Interviewer: The target is large ribosomal subunit protein eL33y from Arabidopsis thaliana: MVKGRQGERVRLYVRGTILGYKRSKSNQYPNTSLVQIEGVNTQEEVNWYKGKRMAYIYKAKTKKNGSHYRCIWGKVTRPHGNSGVVRAKFTSNLPPKSMGSRVRVFMYPSNI

The starting minibinder is: SKKELEKLADKYVPQFDDYSELEEAAKSNPVIKELLDLAKFYQKKFMSAKPKSKDATKYFITLFNLERYLEAALEIANQ

Co-folded model of the target and the binder:
């Protein structure tokens, strides 16, 4: 839930959107996906996020640990082009329905 | 009610990137206050857990489910 104009606040994570992926067909190989991080528009800004983690959250048909919700962890690896798109590696294959979906980009592990 | 809250929570994928709206609502809504206190607890646990650990994942998913209930509770409060 995003407020319109606001004063100072503590942000828990930055929003991102999955744009697409370069297909990785095996669980033995990391999947590389393209992600647009909200407010990131330059390659220099992408470098600020290198090494930061992200989570794709989804609802599964079966429960695990008492919940239908699960996540796939990812990590910002490098810029894609000059417009602020990031390449991210995920620990398992992102499903096709994840395209256009939100991810949460966290500020850890910290470089700061 | 809890049952109503659980049913409504199935409709939401929460997008809370800060707690400012929830903090305001919690001043006058005990259900939101209680849920928000729990969410803050699990947020702290998540942030202090080792990255990629099973504990970090467990805390994060618990936090996310609390946020689903918070979104539903806000919807009820705004009716």
């Amino acid at each position: 839930m995003v407020k319109g104009r606001q004063g100072e606040r503590v942000r828990l994570y930055v929003r991102g959107t999955i744009l697409g992926y370069k297909r990785s067909k095996s669980n033995q190989y990391p999947n590389t996906s393209l992600v647009q991080i909200e407010g990131v528009n330059t390659q220099e800004e992408v470098n600020w996020y290198k090494g930061k983690r992200m989570a794709y959250i989804y609802k599964a048909k079966t429960k695990k640990n008492g919940s239908h919700y699960r996540c796939i962890w990812g990590k910002v690896t490098r810029p894609h082009g000059n417009s602020g798109v990031v390449r991210a590696k995920f620990t398992s294959n992102l499903p096709p329905k994840s395209m256009g979906s939100r991810v949460r980009v966290f500020m850890y592990p910290s470089n700061i | 009610s809890k049952k109503e809250l659980e049913k409504l929570a199935d409709k939401y994928v929460p997008q809370f990137d800060d707690y400012s709206e929830l903090e305001e609502a919690a001043k006058s809504n005990p259900v939101i206050k209680e849920l928000l206190d729990l969410a803050k607890f699990y947020q702290k646990k998540f942030m202090s857990a080792k990255p990629k650990s099973k504990d970090a994942t467990k805390y994060f998913i618990t936090l996310f489910n609390l946020e689903r209930y918070l979104e539903a509770a806000l919807e009820i409060a705004n009716q």

Designer: Every structure here, and every gain, loss or lack of effect, is a computational estimate rather than a measurement.

Interviewer: What does the binder edit Y19L do?

Designer: It is computed to be unfavorable. Leucine in this loop still meets target L12, but binder Q43 loses its contact there. The larger aromatic ring may support that patch better.

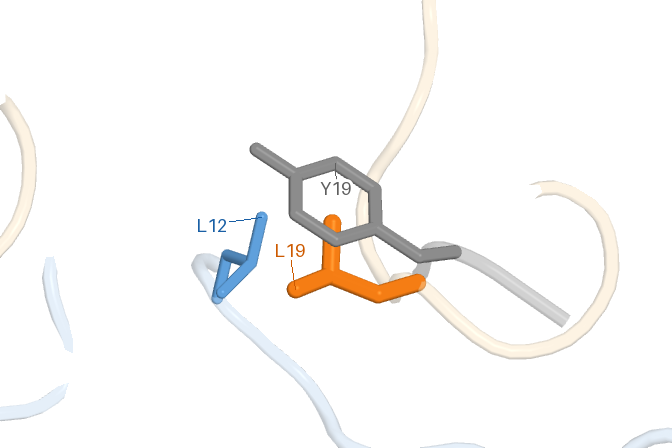
Y19L beside target L12, with the old side chain gray, the new one orange and target residues blue. Dashes in these pictures mark polar contacts in a single prediction; the text counts only contacts that most of the models share.

Interviewer: And L74M, in helix 4?

Designer: It is predicted to be probably harmful. Neither side chain steadily touches the target. Binder P14 and Q15 lose backbone hydrogen bonds to target R104 and Y13, so any effect seems indirect.

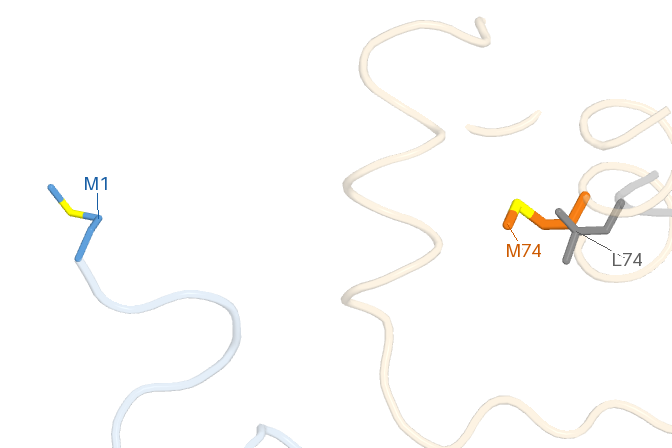
L74M with target M1.

Interviewer: What about Q15I in the loop?

Designer: The modelled interface deteriorates. Glutamine's backbone hydrogen bonds to target Y13 and R15 give way to simple contact with R15. A beta-branched side chain may disfavor the loop shape those bonds need.

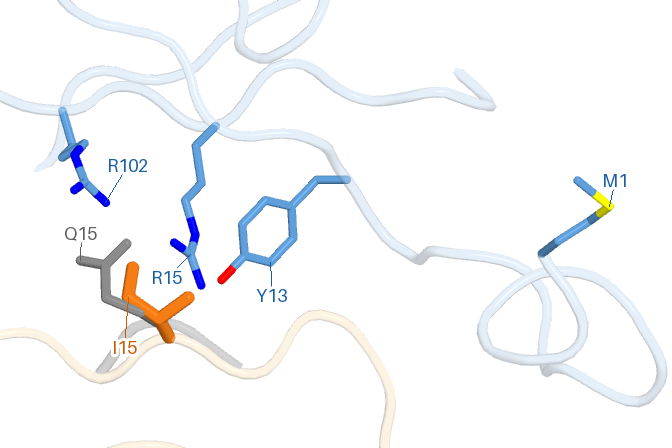
Q15I with target Y13, R15 and R102.

Interviewer: How do F16W and D17Y fare together?

Designer: That design is predicted to bind more weakly. Binder W16 keeps a backbone bond to target Y13, but Y17 gives up aspartate's salt bridges to target R9 and R15 and its backbone pairing with L12. It lies against target V2 and L12 through V14, and the binder shifts. The added bulk may fit poorly, though neither edit can be blamed alone.

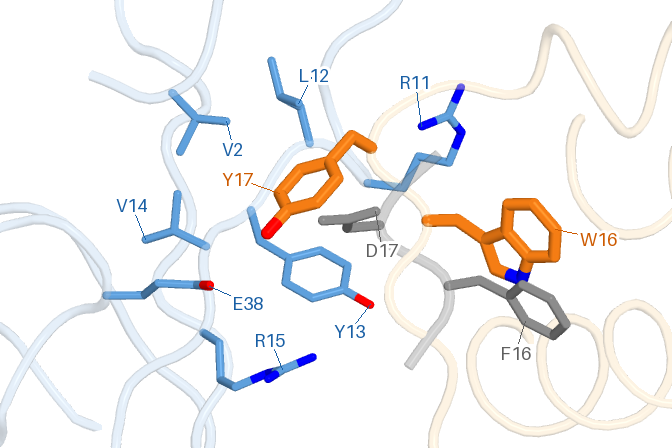
F16W and D17Y with target V2, R11, L12, Y13, V14 and R15.

Interviewer: And D17I with K52Y?

Designer: The pair is predicted to be neutral and is not kept. Isoleucine loses the salt bridges and backbone pairing, only grazing target R11 and Y13. In another loop, tyrosine removes a positive charge beside target R53 and reaches W73 too. A gain there could be offsetting a loss at 17.

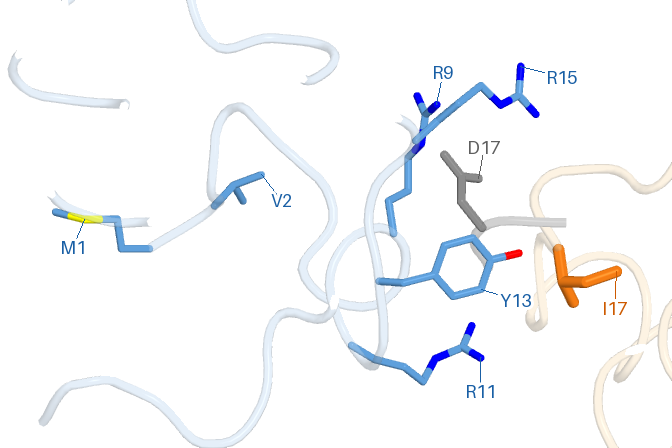
D17I with target R9, R11, Y13 and R15.

Interviewer: What happens with F60V, in helix 4?

Designer: It is computed to be slightly unfavorable. Phenylalanine spans target A55, I57, C71, W73, R104 and F106, a largely hydrophobic face of the strands. Valine reaches only W73 and F106, so it is probably too short.

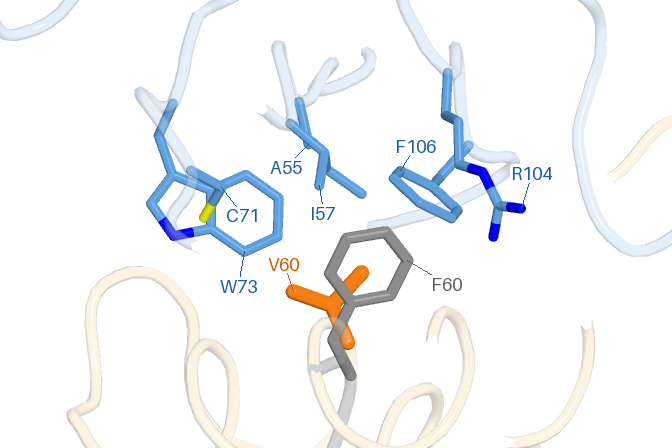
F60V with target A55, I57, C71, W73, R104 and F106.

Interviewer: What about D17I with F60I?

Designer: Together they are predicted to be deleterious. Binder I17 makes no lasting contact, I60 retains only target W73 and F106, and the binder repositions. Thinning the polar and hydrophobic contacts at once may be too costly.

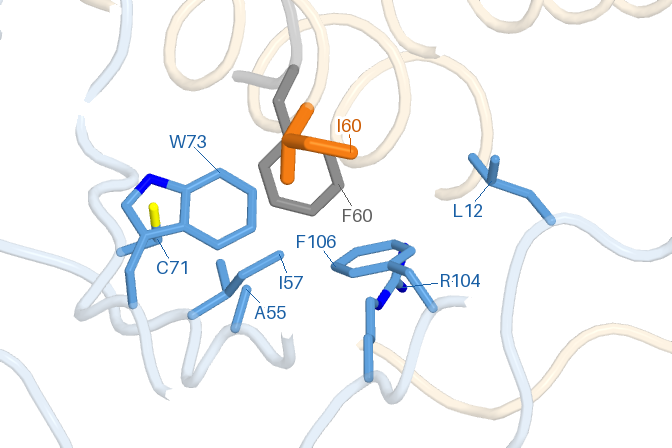
F60I with target A55, I57, C71, W73, R104 and F106.

Interviewer: And Q15M with D17F?

Designer: The modelled interface deteriorates. Methionine lies along target R15, R102 and R104, and phenylalanine against V14 and R15, but the backbone bonds and salt bridges from these positions disappear. Nonpolar contact seems a poor substitute among so many arginines.

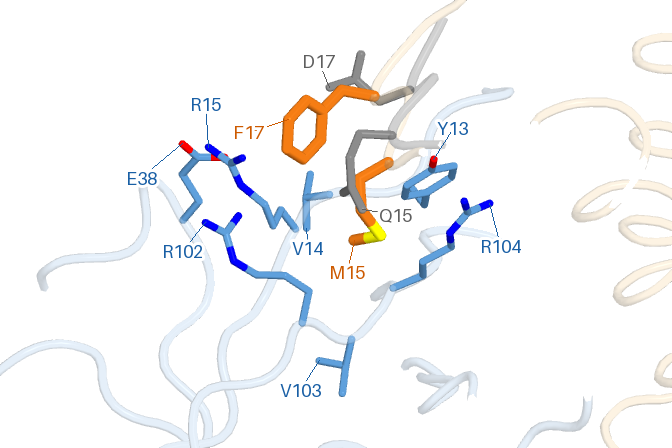
Q15M and D17F with target Y13, V14, R15, R102 and R104.

Interviewer: What does S1G do, at the binder's N terminus?

Designer: It is predicted to be beneficial, and this design replaces the starting one as the incumbent. Neither serine nor glycine steadily touches the target, so the contacts do not explain the gain.

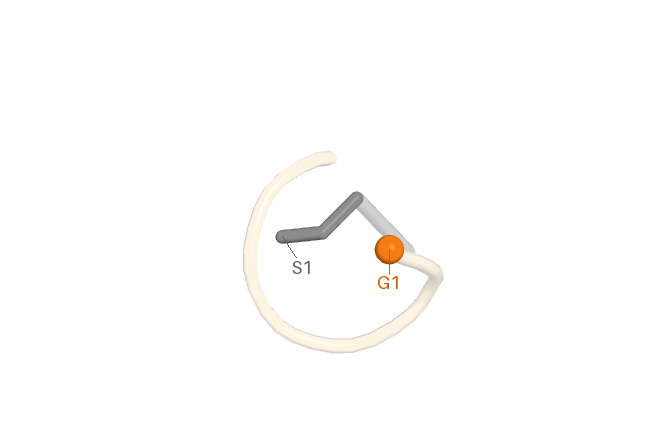
S1G, with no target residue near enough to be drawn.

Interviewer: On that background, how do Q15D and K52M fare?

Designer: The design is predicted to bind more tightly, and both edits carry forward. Aspartate keeps the backbone bond to target R15, hydrogen-bonds to Y13 and adds salt bridges to R15 and R102. Methionine replaces a lysine that sits near target K75 in the incumbent, and rests against R53 and W73. Both changes plausibly suit a positively charged surface, but this round cannot divide the credit.

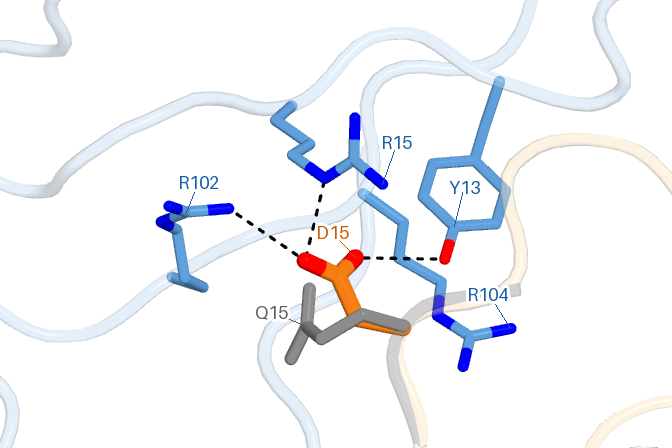
Q15D with target Y13, R15, R102 and R104.

Interviewer: What about M52V with R68W?

Designer: That pair is computed to be strongly unfavorable. Valine still touches target R53 and W73, and tryptophan in helix 4 keeps arginine's hydrogen bond and contact with target Y69. Elsewhere, binder D17 and D18 lose salt bridges to target R9, but the contacts at the edited sites do not explain so large a drop.

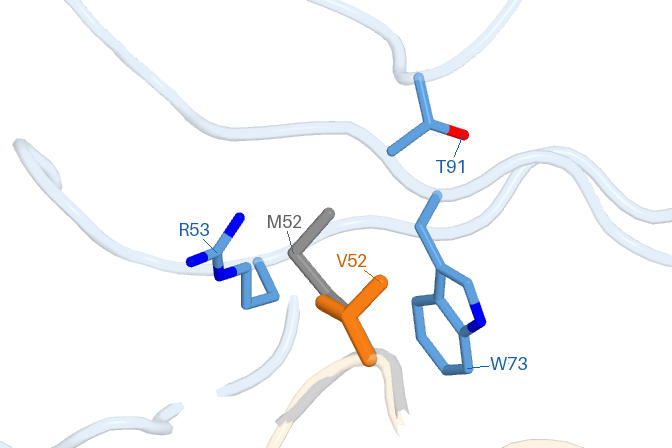
M52V with target R53, W73 and T91.

Interviewer: And K44R with F60L?

Designer: They are predicted to be harmless, with no gain, so the incumbent stays. Position 44, in helix 3, has no stable target contact either way. Leucine lets go of target A55, C71 and R104 but holds I57, W73 and F106. Reaching I57, which valine and isoleucine miss, may be why it is tolerated.

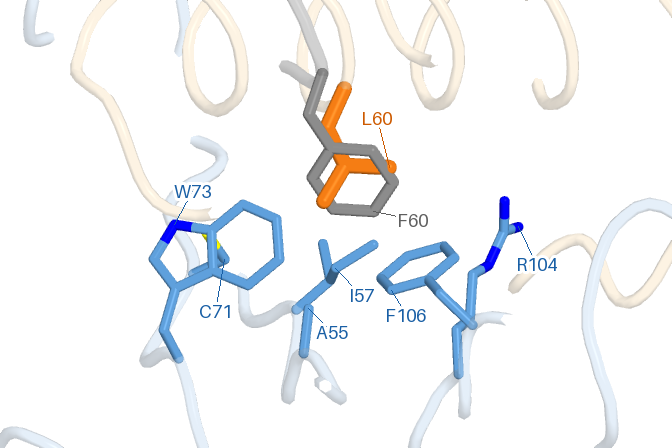
F60L with target A55, I57, C71, W73, R104 and F106.

Interviewer: How about E23N in helix 2 with Q43L in helix 3?

Designer: The modelled interface probably deteriorates. Position 23 has no steady partner before or after, while leucine only brushes target L12, where glutamine sits snugly. Binder D17 and D18 also lose their salt bridges to target R9, which may contribute.

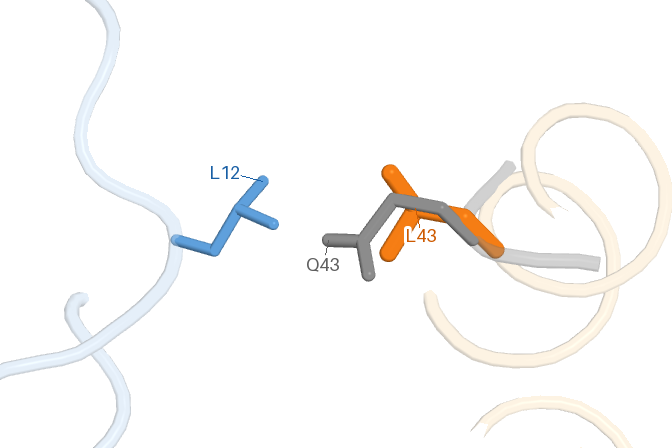
Q43L with target L12.

Interviewer: What does D17Q do alone?

Designer: It is predicted to be neutral and is not adopted. Salt bridges to target R9, R11 and R15 go, but glutamine preserves the backbone pairing with L12 and hydrogen-bonds to R15 and the Y13 backbone. The charge therefore seems dispensable when hydrogen bonds stand in.

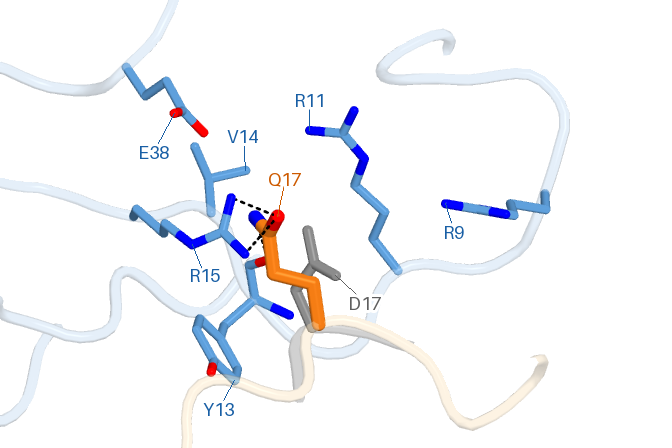
D17Q with target R9, R11, Y13 and R15.

Interviewer: And F60L with A72G?

Designer: The pair is predicted to be slightly helpful and joins the incumbent. Leucine again keeps target I57, W73 and F106 from phenylalanine's wider footprint. Position 72, also in helix 4, has no lasting target contact as alanine or glycine. The contacts do not explain the gain, and neither edit is tested alone.

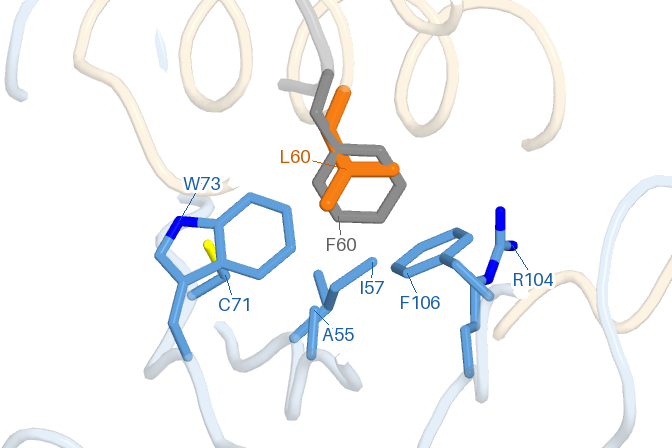
F60L with target A55, I57, C71, W73, R104 and F106.

Interviewer: Which design is best overall?

Designer: The one carrying S1G, Q15D, K52M, F60L and A72G. It is computed to be far more favorable than the start, with a confidently predicted interface: GKKELEKLADKYVPDFDDYSELEEAAKSNPVIKELLDLAKFYQKKFMSAKPMSKDATKYLITLFNLERYLEGALEIANQ

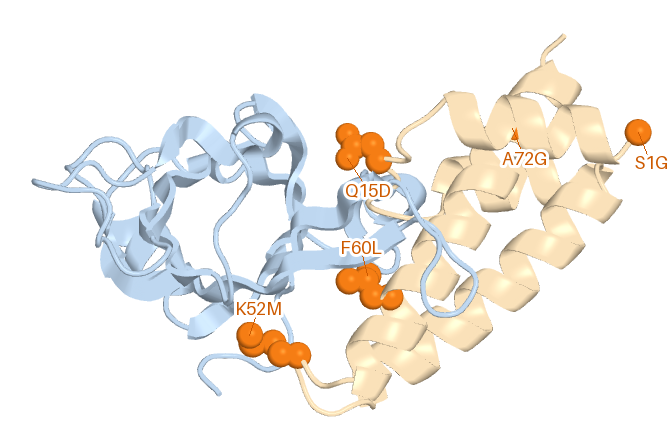
The final complex, with the target pale blue, the binder pale orange and side chains that differ from the start as orange spheres.

Interviewer: So what does this target want from a binder?

Designer: The predictions favor a loop at binder positions 14 to 17 whose backbone bonds to target R104, R15, Y13 and L12. They favor aspartate at 15, facing target R15 and R102, together with methionine at 52 against target R53 and W73. Position 17 accepts aspartate or glutamine, and tyrosine is preferred to leucine at 19.

On the target's strands, they favor leucine or phenylalanine at binder position 60, reaching target I57, W73 and F106. Binder F46, I61 and F64 extend that hydrophobic patch, while T57, N65 and E67 add polar contacts, though none of these is varied.

The predictions discourage hydrophobic replacements at 15, aromatics at 17, beta-branched residues at 60 and, above all, M52V combined with R68W.